Q: How does a nanobody grip a site that mixes greasy helix and strand surfaces with polar and charged groups? The target is a RelE/StbE family addiction module toxin from Alphaproteobacteria.

Target: MRIRATSSAERDLVGIRRYISVDNPRAAQRVVGRIRSSAMRLVDQPEIGRPGERDGTREWVVSGLPYIIVYRVDWTRAEIVLLNVFHGAQDR

Starting nanobody: QVQLVESGGGLVQPGGSLRLSCAASGITIRFARAGWYRQAPGKQRELVARSRVYGEDIYADSVKGRFTISRDNDKSTVYLQMNSLKPEDTAVYYCNIDYYNFRRGRPYESWGQGTQVTVSS

Predicted complex (target, then binder):
Amino acid sequence: MRIRATSSAERDLVGIRRYISVDNPRAAQRVVGRIRSSAMRLVDQPEIGRPGERDGTREWVVSGLPYIIVYRVDWTRAEIVLLNVFHGAQDR
Amino acid sequence: QVQLVESGGGLVQPGGSLRLSCAASGITIRFARAGWYRQAPGKQRELVARSRVYGEDIYADSVKGRFTISRDNDKSTVYLQMNSLKPEDTAVYYCNIDYYNFRRGRPYESWGQGTQVTVSS
């Protein structure tokens, strides 16, 4: 299986990076890197995330951070499709 | 949505202390940036203290060692402890909270209405 990020997921990551960079550019790079690294767990365990709010989606909590990856598994293309990244402490 | 209510201002003699409180509703402050700003008559609003999510707290040079910013995440409240107050600290003090709104895909900023601090004999 391979990972693909939608444009929406990439925009979320850019937004997170820019927000954190105001105070700490090194932390911004580290946080985005940890989110991407955590998503690699989905390659080996595609269904480890909990069922998401939308049909056909799943949610994976990034360990040690307040971020949640929304994704779907495309079994036909053997892809993990990252749909969004959001802050778990905010209303969706 | 997000509402900020400052309290704890008042009239105090030079050398005295006050603790300002900023109660936030509509958001958890645990992962938000928070700050205190002040504006004296005829002057621009200036940063007093900033509590960062990623990094150390920041203080204006004029208040270092005298003021301490803190927060209580369980009460969604930000504090400014002001010690050794001087007449030049007289201003309206504003609470500010800054966070990334994922539903809207952009940063948001909220301000309180302000609380007056007057330092005078």

A: It has to cover nonpolar surface while finding partners for the polar groups it buries. All structures and binding effects here are predictions from computer-built interfaces, not measurements. Numbering is sequential along each chain, rather than by an antibody scheme.

Q: Substitutions are always in the binder, and the incumbent is the best design so far. Will T28S/P107T let the binder engage more strongly?

A: The start has no reliable pose to supply old contacts. Yes, more strongly, by prediction, so this becomes the incumbent. S28 grazes target A89, and T107 rests against target Y19. Removing proline may free CDR3, though neither substitution is isolated.

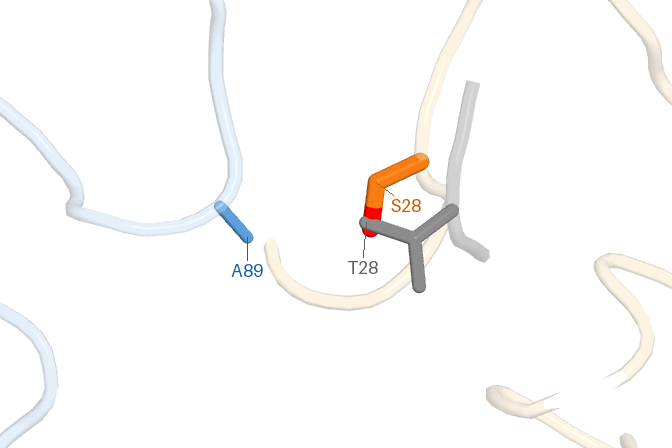
T28S beside target A89, with the old side chain gray, the new orange and target residues blue. Here and below, any dashes link polar atoms that lie close in one sampled model; only those that persist from model to model count as bonds in the text.

Q: How does Y100H fare against that incumbent?

A: In CDR3, Y100 lies against target G15 and Y19 and makes a backbone hydrogen bond to Q90. The variant is predicted to fare far worse, with no dependable pose. Smaller, more polar histidine probably covers the helix poorly.

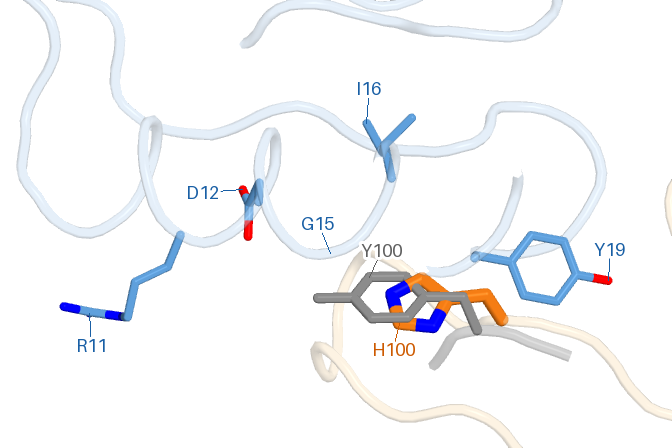
Y100H near target G15, I16 and Y19.

Q: How does predicted affinity change with D98V/F102Y/R103A?

A: D98 hydrogen-bonds to target Y19; F102 nestles among target I16, V85, F86, H87 and Q90; R103 brushes target R92. Predicted affinity falls steeply, and the pose becomes uncertain. Burying tyrosine's hydroxyl is one possible cost.

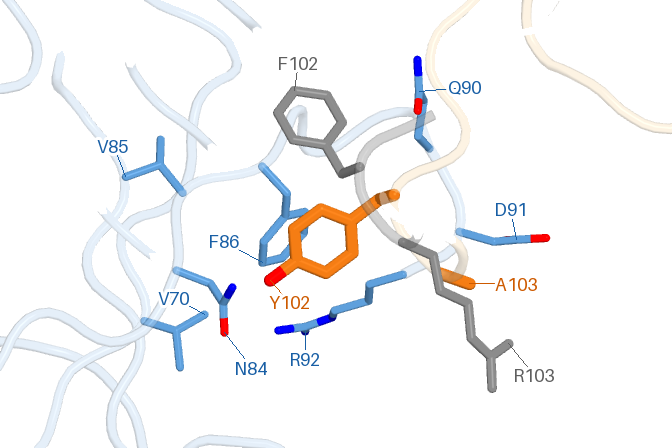
F102Y/R103A overlaid on the incumbent's pose, near target V85, F86 and R92.

Q: Does R33F/R52Y/R103H hurt or help?

A: R33 contacts target Y19 and V22 and forms a salt bridge with D23. Binder R52 hydrogen-bonds to that aspartate's backbone, and R103 grazes target R92. It hurts predicted binding badly, leaving no trustworthy pose. Losing positive charge beside the aspartate may contribute.

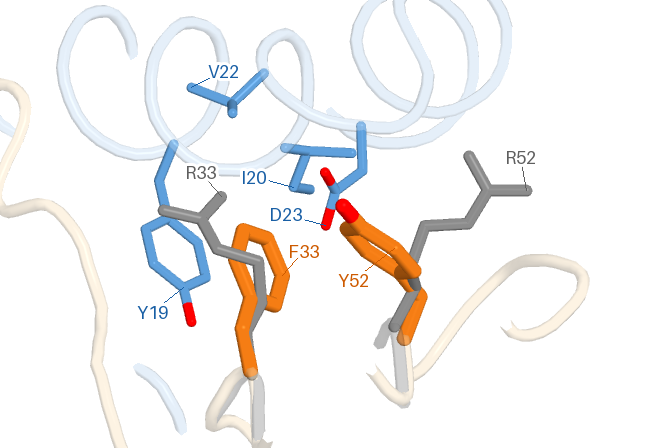
R33F/R52Y overlaid on the incumbent's pose, near target Y19, V22 and D23.

Q: Will R30T/Y99D strengthen engagement?

A: R30 leans on target A89, while Y99 skims target Y19 and Q90. No, predicted engagement is far weaker. No convincing pose remains to show why.

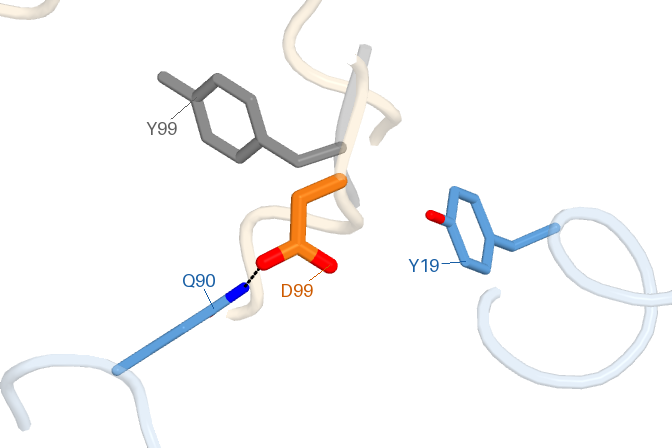
Y99D beside target Y19 and Q90.

Q: How does D98N fare?

A: D98 hydrogen-bonds to target Y19 through both backbone and side chain. The variant fares better in the model and becomes the incumbent. N98 keeps only the backbone bond, while binder F31 gains one to Y19 and binder Y100 loses its bond to target Q90. A neutral amide may be easier to bury than a carboxylate.

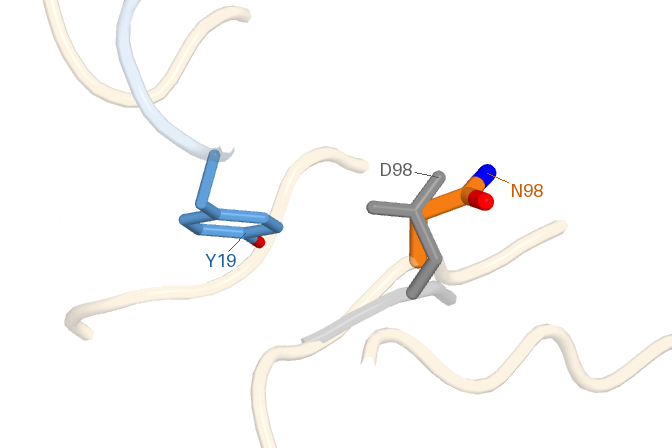
D98N beside target Y19.

Q: What does A32V do to predicted affinity?

A: A32, in CDR1, just reaches target Y19. Predicted affinity falls sharply. Valine makes similarly slight contact, but neighboring F31 loses its packing and backbone bond with Y19, suggesting that the branched side chain shifts the loop.

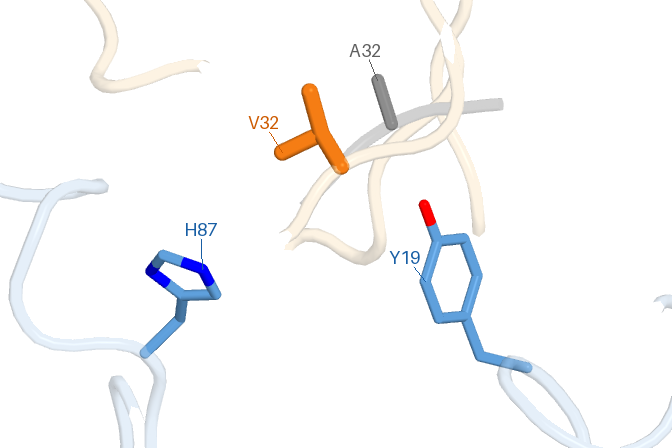
A32V near target Y19 and H87.

Q: Does R30D/G55R help or hurt?

A: R30 rests on target A89, and G55, in CDR2, grazes target N24. Neither, by prediction, so the incumbent stays. D30 keeps the A89 contact. R55 bonds to the backbone of target D23 as binder R52 lets go of it, perhaps an even trade.

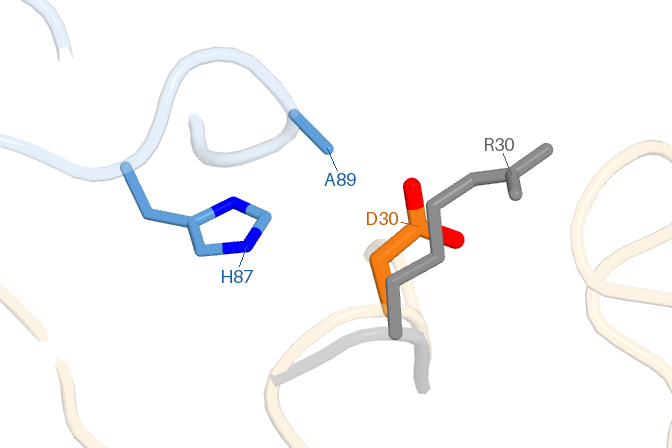
R30D near target H87 and A89.

Q: Will F31L make the binder engage more strongly?

A: F31 touches target Y19, I20, Y67, H87 and Q90. No, much less strongly in the model. Leucine keeps the backbone bond to Y19 and reaches target P66, but stops packing against Y19, I20 and Q90. In this background, the ring's breadth seems to matter.

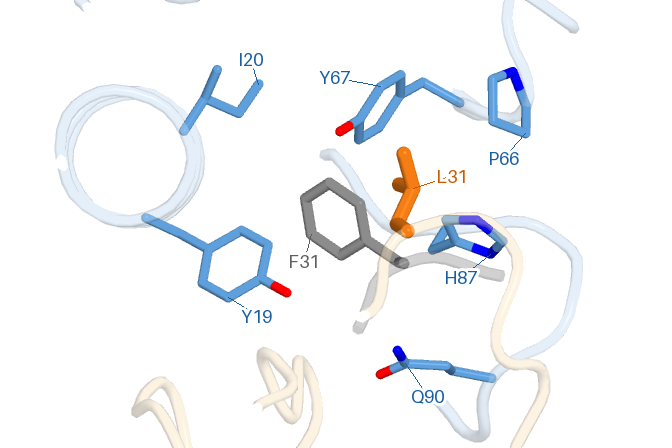
F31L among target Y19, I20, P66, Y67, H87 and Q90.

Q: How does the pair R30D/F31L fare?

A: R30 meets target A89, and F31 spans the patch around target Y19, Y67 and H87. The pair is predicted to fare worse than the incumbent. L31 again favors target P66, Y67 and H87, while D30 hydrogen-bonds to H87, possibly softening the loss seen with leucine alone.

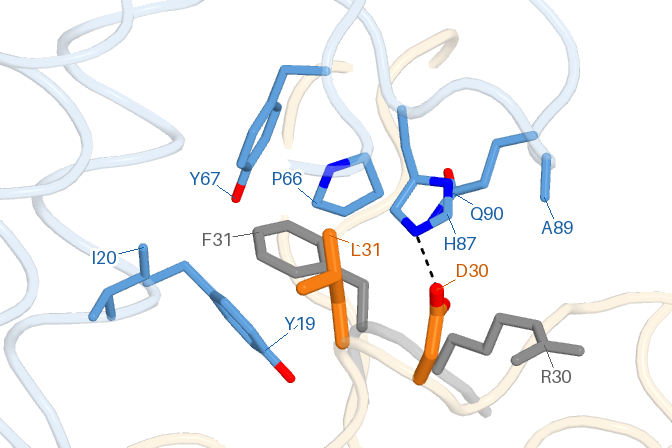
R30D/F31L near target P66, Y67, H87 and A89.

Q: How does predicted affinity respond to R30D/A34V?

A: R30 sits against target A89; A34 has no lasting target contact. Predicted affinity rises, and both substitutions carry forward. D30 still meets A89 and V34 makes no steady contact, so the contacts don't explain the gain.

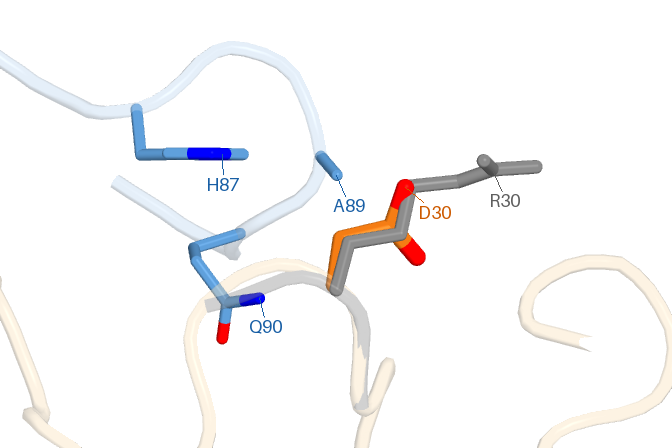
R30D beside target H87, A89 and Q90.

Q: Does F31L/G55R/Y108E hurt or help?

A: F31 covers target Y19, I20, Y67, H87 and Q90; G55 brushes target N24; Y108 has no steady partner. It helps predicted binding, giving a new incumbent. L31 meets target P66, Y67 and H87, and E108 remains unpartnered. R55 bonds to target D23's backbone, binder R52 replaces R50 in a salt bridge to D23, and binder D30 bonds to target H87. These surroundings may accommodate leucine, but no single substitution can take credit.

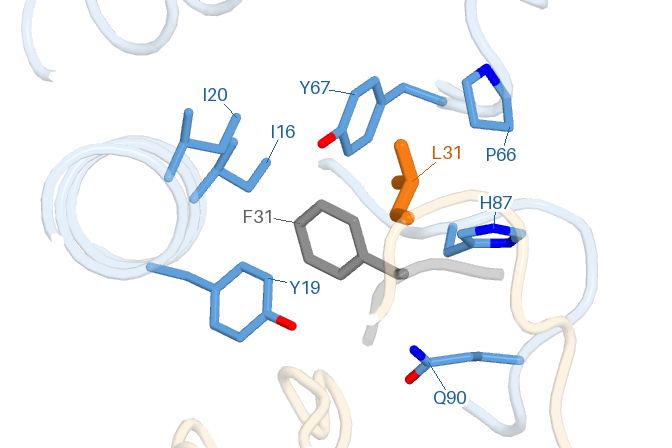
F31L amid target Y19, P66, Y67 and H87.

Q: Will R55L/Y99N/R103H tighten engagement?

A: R55 holds target D23, Y99 skims target Y19 and Q90, and R103 lies against target R92. No, engagement is predicted to be far weaker, without a reliable pose. Leucine's side chain cannot hydrogen-bond as arginine's does, which may contribute.

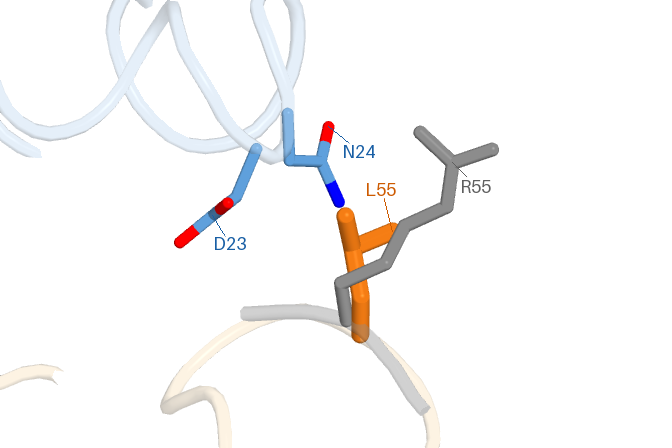
R55L overlaid on the incumbent's pose, near target D23 and N24.

Q: How does S28A/N98A/Y99F fare?

A: S28 grazes target H87 and A89, N98's backbone bonds to target Y19, and Y99 brushes target Y19 and Q90. It fares far worse in the prediction. Those contacts all persist, leaving the drop unexplained; the deleted polar groups might support loop shape.

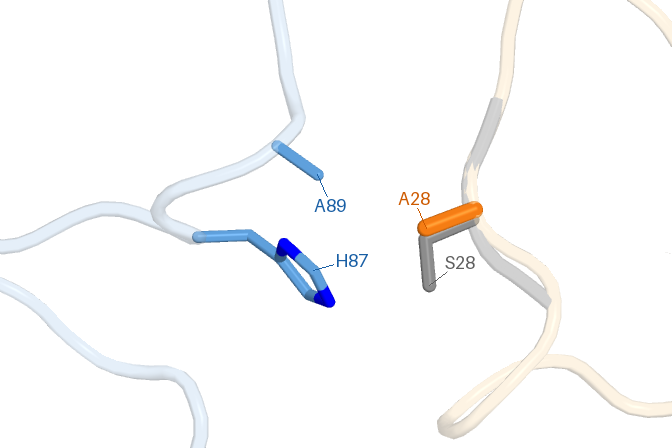
S28A near target H87 and A89.

Q: What happens to predicted affinity with S28N/R33F/Y99Q?

A: S28 and Y99 touch the target only lightly, whereas R33 grips target Y19, V22 and D23. Predicted affinity falls heavily, and no clear pose emerges. Losing arginine's salt bridge is a plausible cause, though not isolated.

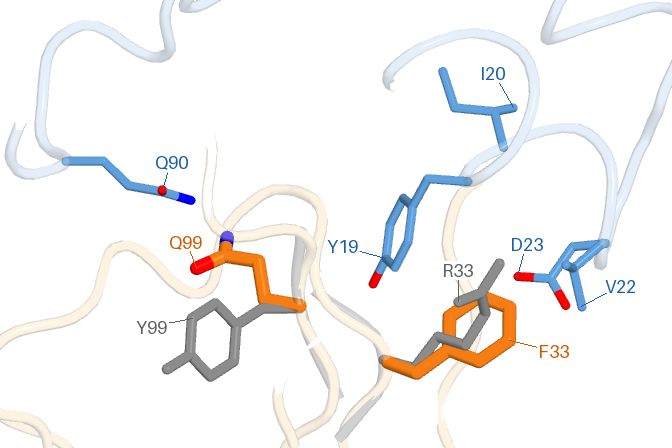
R33F/Y99Q overlaid on the incumbent's pose, near target Y19, D23 and Q90.

Q: Does Y54N/R103W help or hurt?

A: Y54 lies across target I20, N24, A27 and V31, and R103 meets target R92. It hurts greatly in the model, leaving the pose unresolved. Asparagine may cover too little nonpolar surface, or tryptophan may crowd the target loop.

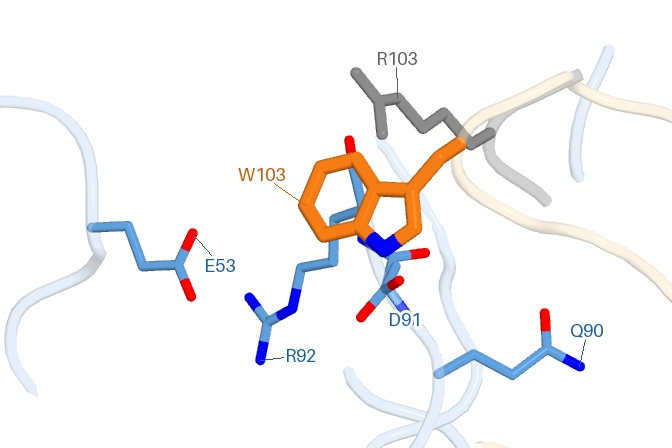
R103W overlaid on the incumbent's pose, near target Q90, D91 and R92.

Q: Will A32R/R33F/Y100Q give stronger engagement?

A: All three original residues touch target Y19, A32 only faintly; R33 also pairs with target D23, and Y100 covers target G15. No, it is expected to be much weaker, with no credible pose. Disrupting the enclosure around Y19 is a likely reason.

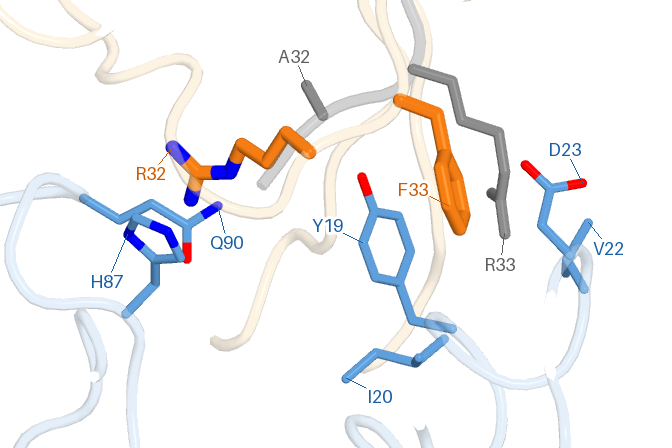
A32R/R33F near target Y19, V22 and D23.

Q: How does Y54L fare?

A: Y54 covers target I20, N24, A27 and V31. The variant is predicted to fare worse. Leucine retains the backbone bond to N24 but packs only against A27, suggesting that greasiness cannot replace the ring's reach.

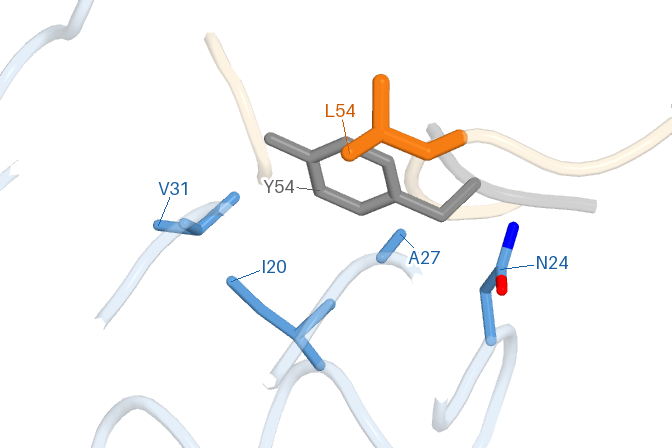
Y54L among target I20, N24, A27 and V31.

Q: Which design comes out best overall?

A: The one carrying T28S/R30D/F31L/A34V/G55R/D98N/P107T/Y108E, which has a confidently modelled interface and is predicted to bind far better than the start.

Final sequence: QVQLVESGGGLVQPGGSLRLSCAASGISIDLARVGWYRQAPGKQRELVARSRVYREDIYADSVKGRFTISRDNDKSTVYLQMNSLKPEDTAVYYCNINYYNFRRGRTEESWGQGTQVTVSS

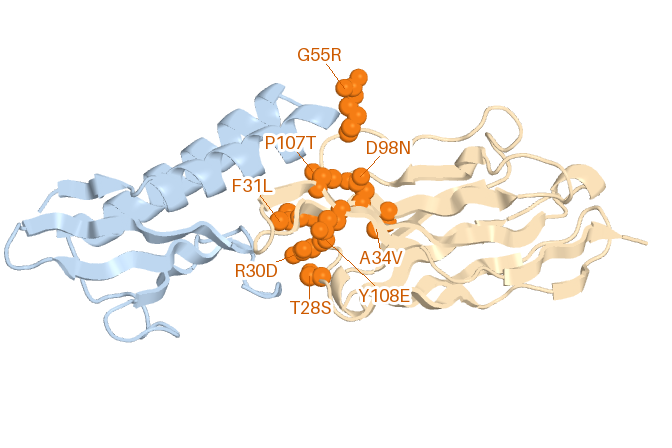
The final complex, with the target pale blue, the binder pale orange and side chains differing from the start as orange spheres.

Q: What does this target want from a binder?

A: The predictions favor aromatic rings on its nonpolar patches: binder Y54 over target I20, A27 and V31, binder Y100 over target G15 and Y19, and binder F102 against target I16, V85 and F86. They favor binder arginines at 33, 52 and 55 around target D23, and neutral N98, small A32 and T107 around target Y19. Binder D30 and L31 meet target H87, although leucine is favored only alongside other substitutions.

They disfavor smaller side chains at binder positions 54 and 100 and added bulk at 32. Replacing R33, Y99, F102 or R103 also looks risky, though that evidence comes entirely from combined substitutions.